Target, the bacterial Major exported protein: MAVDMYLELDGVQGESAIKTNAIDIESWSFGMHQQGTGHVATGSGAGKVQVQDISIMKHSDKSTPTLMLKLCKGDHIAKGKIVVRKAGGQKPIEYIVVDMEHILITNFQTSGSNAGDLVSESLTLNFAKFKVAYTPQKAEGSGSGKNEMGWDVAKNVTA

Starting design, an 81-residue minibinder: DDFDFSSFGEDDGDEGGSLEELRKDLAYVRDLLRKFKRRYARYSKKPDSPENDYTRRYLKRKIRVAERRIRFLEERIRRRQ

Co-folded model of the target and the binder:
């Protein structure tokens, strides 16, 4: 069973068939790190999580010039969403949703070759707040109980 | 401190909105399917190479996704008529 993955960004139109005007993505990655200081923090800033920008891989589509311009201008995008869906039945079940607020595109790379006409691109998304939701799929293909977290990166608190 | 989260997927039926919105989505996806099929037809006759093989697989996947979405939208339109 294949998964479908797409990105929504306010003010940006892509070419997804899964979600109107969304951007189909090939992969994404997201990470965060907390210093392990045992029982007692040493020095200032102990216990502050470092949240990495989300990395996205995609092929060129109509979103490409829009994304480039937003990066060039340093425009903030109010909201964005990554959705990972399992295809199934008449009602696809999404099992991972990452919501982001106050987004800045911090990197964009595009790469083509004369050997084929698919252009590969990558971008990174910095954000002030995020939320991750995970929804398990039951054996019969319906969703069950959502588990979620949220974090305000700028304030270093639960969101 | 409230992110504007919604449970995606489970709200698709209500977020699909009016019959008019569903028909606009269907037209959008049908247009995408037509474009992907034309690109695939060009690539189906190209020589085997890692790049051309990848492109054919990519386009086939896009076509399958669009066809699935169309069937979904057609069914929802049928239910609302």
């Amino acid at each position: 069973m294949a998964v479908d993955m797409y990105l929504e960004l306010d003010g940006v139109q892509g070419e997804s068939a899964i979600k109107t005007n969304a951007i189909d993505i090939e992969s994404w990655s997201f990470g965060m790190h907390q210093q392990g200081t045992g029982h007692v923090a040493t020095g200032s800033g102990a216990g502050k999580v470092q949240v990495q920008d989300i990395s996205i891989m995609k092929h060129s589509d109509k979103s490409t010039p829009t994304l480039m311009l937003k990066l060039c201008k340093g425009d903030h995008i109010a909201k964005g969403k990554i959705v990972v869906r399992k295809a199934g039945g008449q009602k696809p079940i999404e099992y991972i949703v990452v919501d982001m607020e106050h987004i800045l595109i911090t990197n964009f790379q595009t790469s083509g070759s004369n050997a084929g006409d698919l252009v590969s691109e990558s971008l990174t998304l910095n954000f002030a707040k995020f939320k991750v939701a995970y929804t398990p799929q039951k054996a019969e293909g319906s969703g069950s109980g959502k588990n979620e977290m949220g974090w305000d990166v700028a304030k270093n608190v639960t969101a | 401190d409230d992110f504007d989260f919604s449970s995606f997927g489970e709200d698709d039926g209500d977020e699909g909105g009016s019959l008019e919105e569903l028909r606009k989505d269907l037209a959008y996806v049908r247009d995408l399917l037509r474009k992907f099929k034309r690109r695939y037809a060009r690539y189906s006759k190209k020589p085997d190479s890692p790049e051309n093989d990848y492109t054919r697989r990519y386009l086939k996947r896009k076509i399958r996704v669009a066809e699935r979405r169309i069937r979904f939208l057609e069914e929802r339109i049928r239910r609302r008529q």

The binder lays two helices across the target's Gly14–Asp24 and Ala115–Leu118 loops and the strand residues Glu26 and His59, while its N-terminal tail reaches toward the target's Lys131. All structures and changes in binding described here are predictions, not measurements. Each step edits the baseline, the best design so far. Edited residues belong to the binder, and the partners they contact belong to the target.

Problem 1. Binder Tyr28 hydrogen-bonds to the Ser16 and Asn21 backbone and rests on Thr20. Glu10 has no steady partner, and Arg79 grazes Gln90. What do E10L, Y28E and R79K do?

Solution. They are expected to hurt. The binder shifts, Glu28 only brushes Thr20, and Leu10 and Lys79 find no partner. A negative charge may be unwelcome near the target's Glu15.

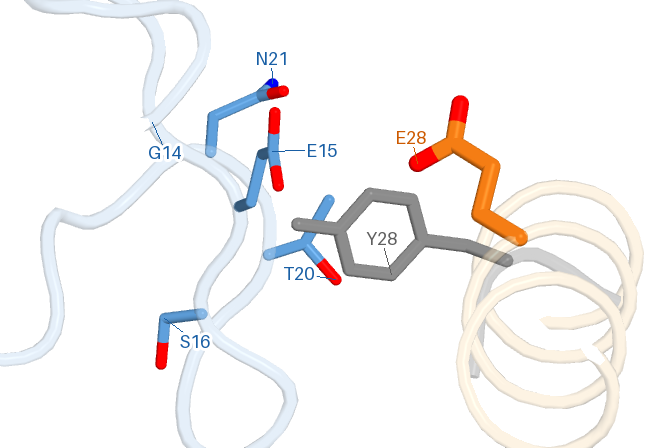
Y28E near target Ser16, Thr20 and Asn21, with the old side chain gray, the new orange and the target blue. These views use one predicted model apiece and draw its polar contacts as dashes; some don't hold up in repeat predictions, and the text doesn't count them.

Problem 2. Binder Phe3 lies against Glu101 and Lys129–Lys131, Tyr54 hydrogen-bonds to His59 and touches Leu118, and Ala66 grazes Ala17. How do F3D, Y54I and A66V fare?

Solution. The variant ranks lower. Val66 meets Ala17, but Asp3 loses contact and Ile54 only skims Leu118. The lost aromatic packing probably outweighs the gain.

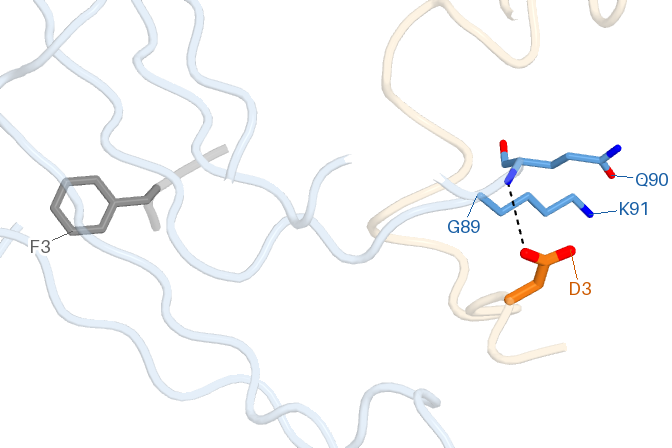
F3D near target Gly89–Lys91, with the old binder overlaid on the new pose.

Problem 3. Binder Phe8 brushes Lys81, and Tyr28 bonds to the target's loop backbone. What follows from F8Y and Y28N?

Solution. The pair is computed to be neutral and is not kept. Tyr8 has no partner and Asn28 scarcely reaches Thr20, but binder Asp25 now settles against Thr20, perhaps compensating.

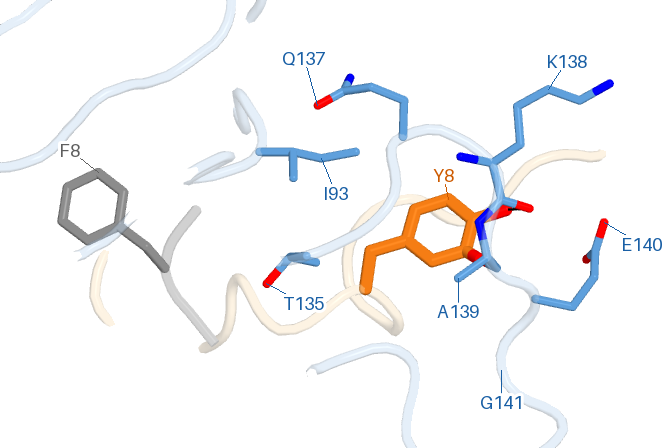
F8Y near target Ile93, Thr135 and Gln137, with the old binder overlaid on the new pose.

Problem 4. Binder Tyr58 covers His59 and Leu118, and Val65 touches Ile18. What about Y58L with V65L?

Solution. The calculation strongly disfavors them and cannot place the binder reliably. Leucine may be a poor substitute for the broad ring at 58, although neither edit is tested alone.

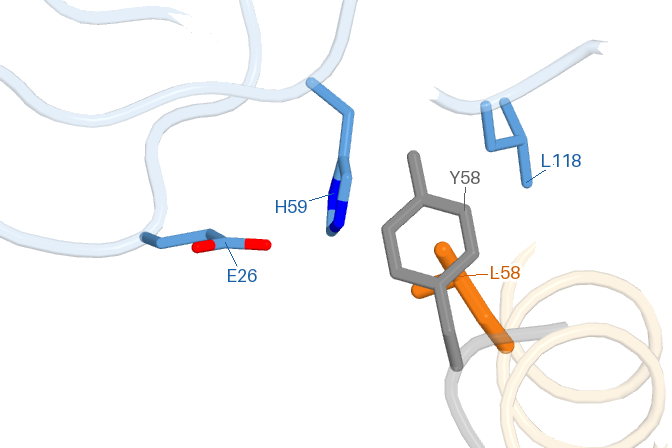
Y58L beside target Glu26, His59 and Leu118.

Problem 5. Binder Leu32 rests on Glu15 and Ala17, one turn from Tyr28 and its backbone bonds, while Asp12 is unengaged. How do D12Q, Y28V and L32V rank?

Solution. They rank lower. Gln12 grazes Lys91 and Pro92, and both valines keep their packing partners, but the hydrogen bonds from 28 vanish. Valine's low helix propensity may add to the cost.

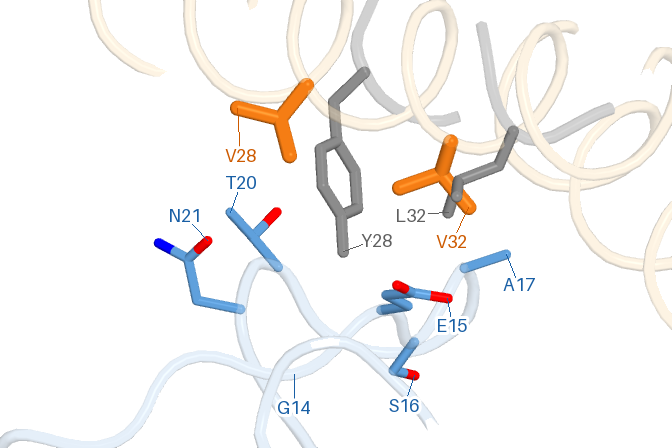
Y28V and L32V against target Glu15, Ala17 and Thr20.

Problem 6. Binder Tyr54 engages His59 and Leu118, and Arg68 skims Ala87. What do Y54L and R68Q change?

Solution. The ranking holds about level, so the baseline stays. Leu54 keeps only Leu118, and Gln68 loses contact. As the binder shifts, its Val65 and Arg69 engage target Ala17, possibly offsetting the lost His59 bond.

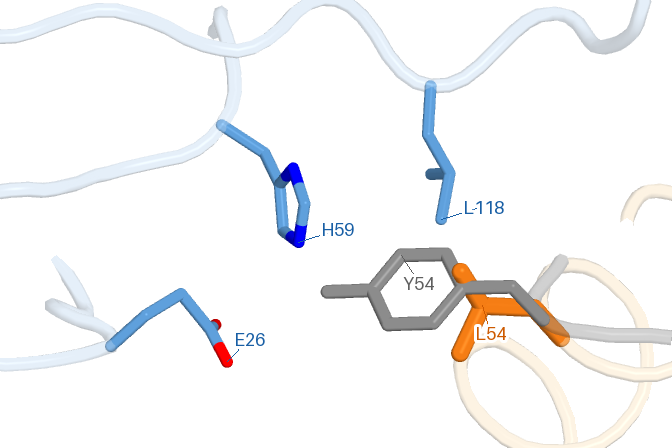
Y54L beside target Glu26, His59 and Leu118.

Problem 7. In the binder's tail, Asp1 grazes Ala159 and Gly9 has no partner. What comes of D1W and G9M?

Solution. Predicted binding is essentially unchanged, and neither edit is kept. Trp1 spreads over Asp99–Glu101, Lys129–Lys131 and Ala159, while Met9 brushes Glu94 and Thr135. Ordering a flexible tail may cost what these contacts earn.

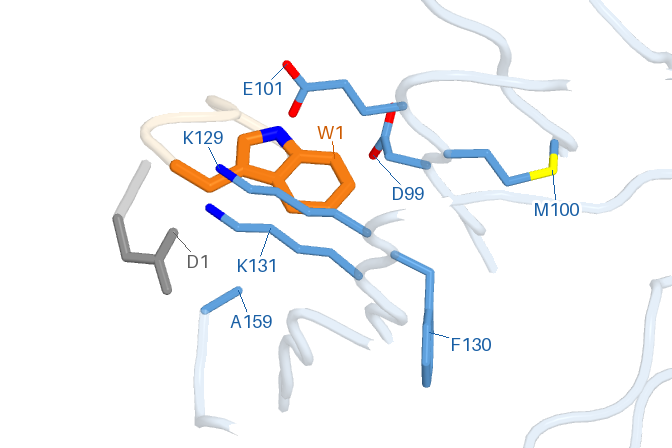
D1W near target Asp99–Glu101 and Lys129–Lys131, with the old binder overlaid on the new pose.

Problem 8. Binder Tyr43 hydrogen-bonds to Asp117 and Tyr54 to His59, while Ala66 just reaches Ala17. How do Y43E, Y54D and A66Q fare?

Solution. They are computed to be highly unfavorable, with no dependable pose. Asp54 plausibly puts charge against the target's nonpolar Leu118 and acidic Glu26, though the other edits may contribute.

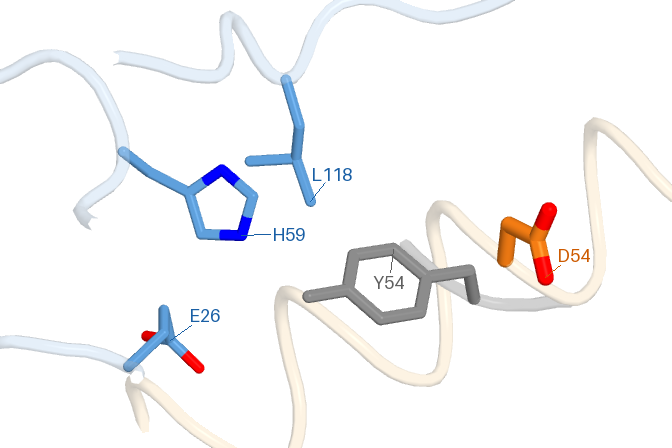
Y54D near target Glu26, His59 and Leu118, with the variant overlaid on the earlier pose.

Problem 9. Binder Arg39 brushes Asp117 and Leu118, Asp1 skims Ala159, and Gly9 is unengaged. What do D1L, G9M and R39W do?

Solution. The calculation is indifferent, and the baseline stands. Trp39 leans on Leu118, binder Lys35 pairs with Glu15, and the edited tail residues hold nothing. The contacts do not explain the lack of gain.

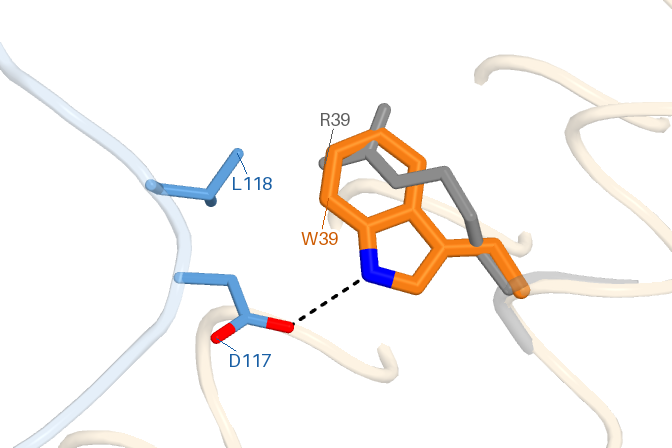
R39W beside target Asp117 and Leu118.

Problem 10. Binder Asp4 has no lasting contact, and Ala66 lightly touches Ala17. What about D4I with A66F?

Solution. The pair is expected to hurt greatly, and the binder's placement becomes uncertain. A rigid phenyl ring may not fit beside target Ala17.

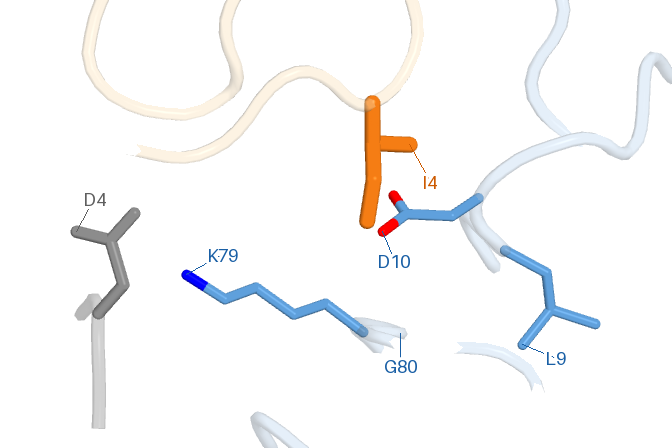
D4I near target Leu9, Asp10 and Lys79, with the variant overlaid on the earlier pose.

Problem 11. Binder Phe5 rests on Lys131, and Ala66 lightly touches Ala17. What about F5S with A66L?

Solution. The pair is favored by the calculation and enters the baseline. Ser5 lets go, while Leu66 sits against Ala17. In the shifted pose, binder Val65 also meets Ala17, Arg69 bonds to that residue's backbone, and Arg61 trades its Glu26 salt bridge for one with target Asp4. Binder Leu32 leaves Ala17, and Tyr43 loses its hydrogen bond. Leucine probably fills space that alanine leaves open, but releasing the tail may also matter.

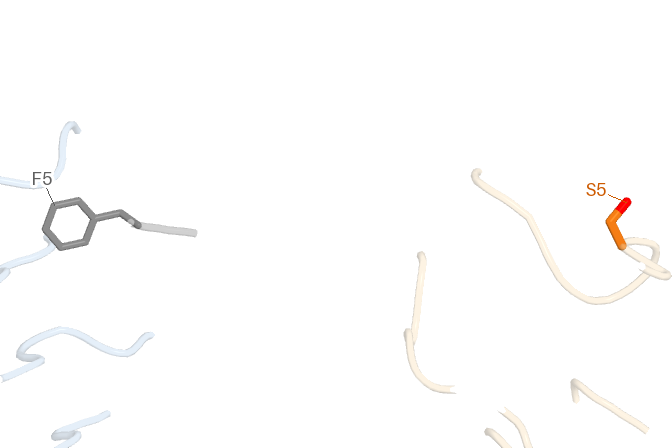
F5S, with the old binder overlaid on the new pose and no target residue close enough to draw.

Problem 12. Binder Arg69 now hydrogen-bonds to Thr20 and the Ala17 backbone and lies along Ile18. Glu51 touches Ala115, and Arg68 grazes Gly88 and Gly89. How do E51M, R68H and R69Q rank?

Solution. They rank far lower, without a trustworthy pose. Glutamine at 69 may be too short to reproduce arginine's hold on the loop.

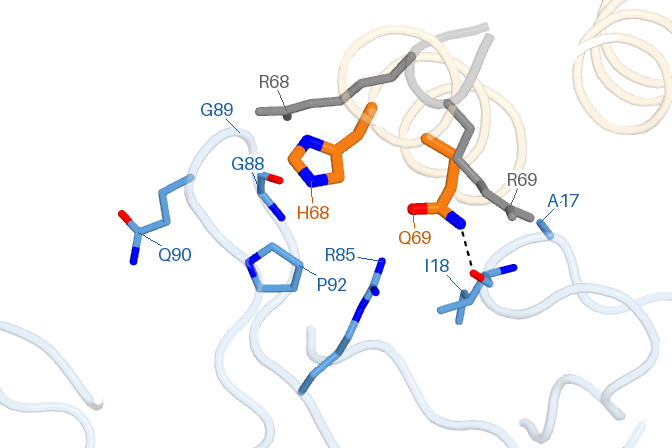
R69Q and R68H near target Ala17, Ile18, Gly88 and Gly89.

Problem 13. Binder Tyr28 bonds to the Ser16 and Asn21 backbone, and Tyr58 covers His59 and Leu118. What follows from Y28F and Y58R?

Solution. The result is computed to be very unfavorable, and no reliable pose emerges. Phenylalanine lacks the bonding hydroxyl, and arginine replaces a packing ring with a charge. Either could be responsible.

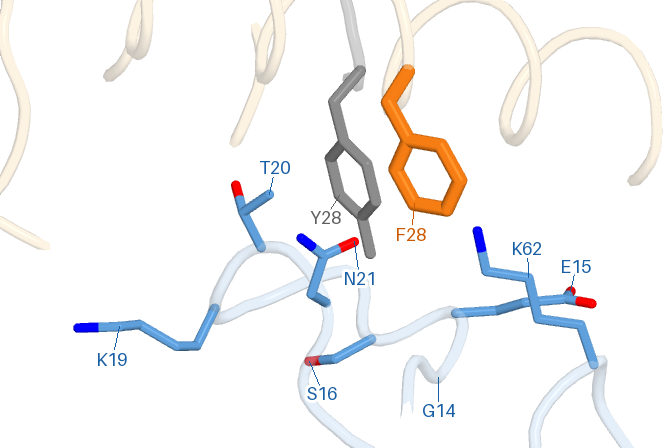
Y28F beside target Ser16, Thr20 and Asn21.

Problem 14. Binder Tyr28 holds the loop backbone, Leu32 touches Glu15, and Thr55 meets Leu118. What do Y28R, L32V and T55P do?

Solution. They are strongly disfavored by the calculation. Arg28 keeps only Thr20, and Val32 skims Glu15 and Ser16. Pro55 still meets Leu118 but may distort its helix, since binder Glu51 loses Ala115 and Tyr54 its His59 bond. New polar contacts from binder Lys35, Arg39 and Lys46 apparently cannot compensate.

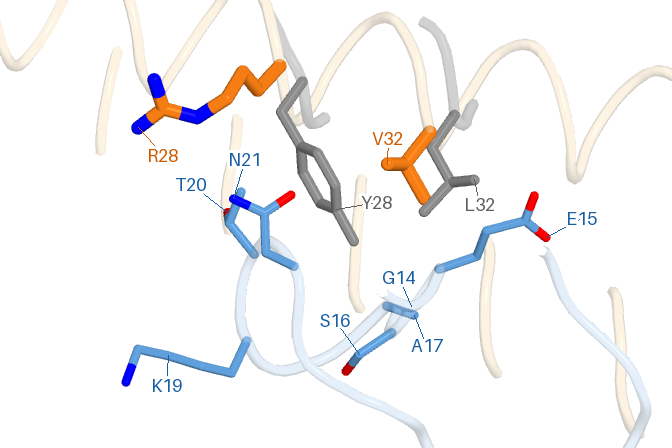
Y28R and L32V near target Glu15, Ser16 and Thr20.

Problem 15. Binder Leu32 touches Glu15, Tyr58 covers His59 and Leu118, and Arg68 brushes Gly88 and Gly89. How do L32F, Y58W and R68E fare?

Solution. They are expected to hurt. All those contacts survive, and Trp58 adds a hydrogen bond to Glu26, so the contacts leave this result unexplained.

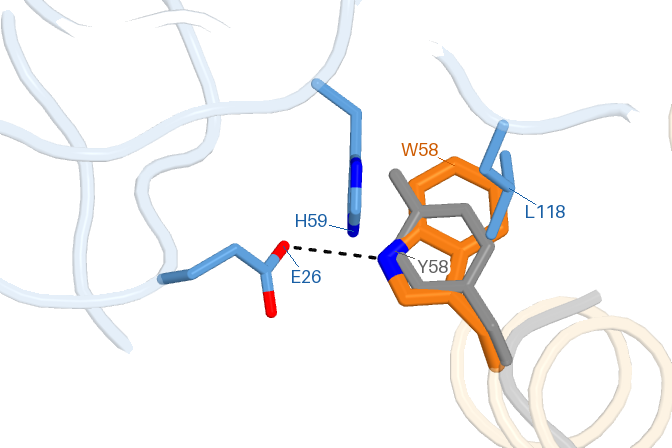
Y58W beside target Glu26, His59 and Leu118.

Problem 16. Binder Glu10 is unengaged, Tyr43 lies on Gly116 and Asp117, and Val65 touches Ala17. What comes of E10P, Y43E and V65I?

Solution. The variant ranks higher and becomes the baseline. Ile65 stays on Ala17, now joined by binder Lys62, and Pro10 has no partner. Glu43 touches Asp117 despite their like charges. Isoleucine's extra carbon may tighten the packing, but no edit is isolated.

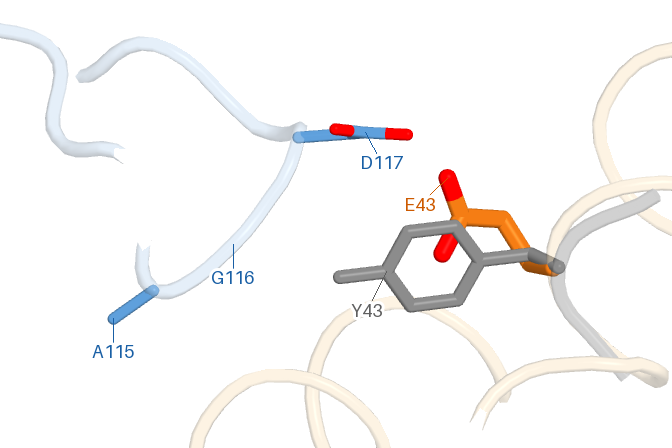
Y43E beside target Ala115, Gly116 and Asp117.

The best design carries F5S, E10P, Y43E, V65I and A66L. It ranks far above the start and has a confidently predicted interface.

Final sequence: DDFDSSSFGPDDGDEGGSLEELRKDLAYVRDLLRKFKRRYARESKKPDSPENDYTRRYLKRKIRILERRIRFLEERIRRRQ

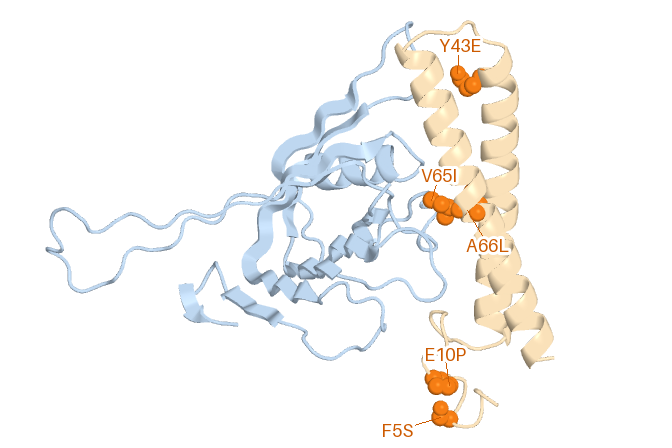
The final complex, with the target pale blue, the binder pale orange and the changed side chains as orange spheres.

The predictions favor medium-sized aliphatic side chains at binder positions 65 and 66, against target Ala17. Around them, binder Asp25, Tyr28 and Arg69 hydrogen-bond to the same loop, and Leu32 rests on Glu15. On the second patch, binder Tyr54 and Tyr58 cover His59 and Leu118, with Thr55 also on Leu118. Binder Arg61 and Lys62 supply positive charge for the target's Asp4 and Asp24.

Asparagine at 28 and leucine at 54 appear tolerated, whereas every variant replacing Tyr58 ranks lower, and extra tail contacts bring no computed gain. The predictions also argue against charge at 28 or 54, proline at 55, phenylalanine or glutamine at 66, and shortening Arg69. Because the edits always come in groups, each of these preferences remains an inference.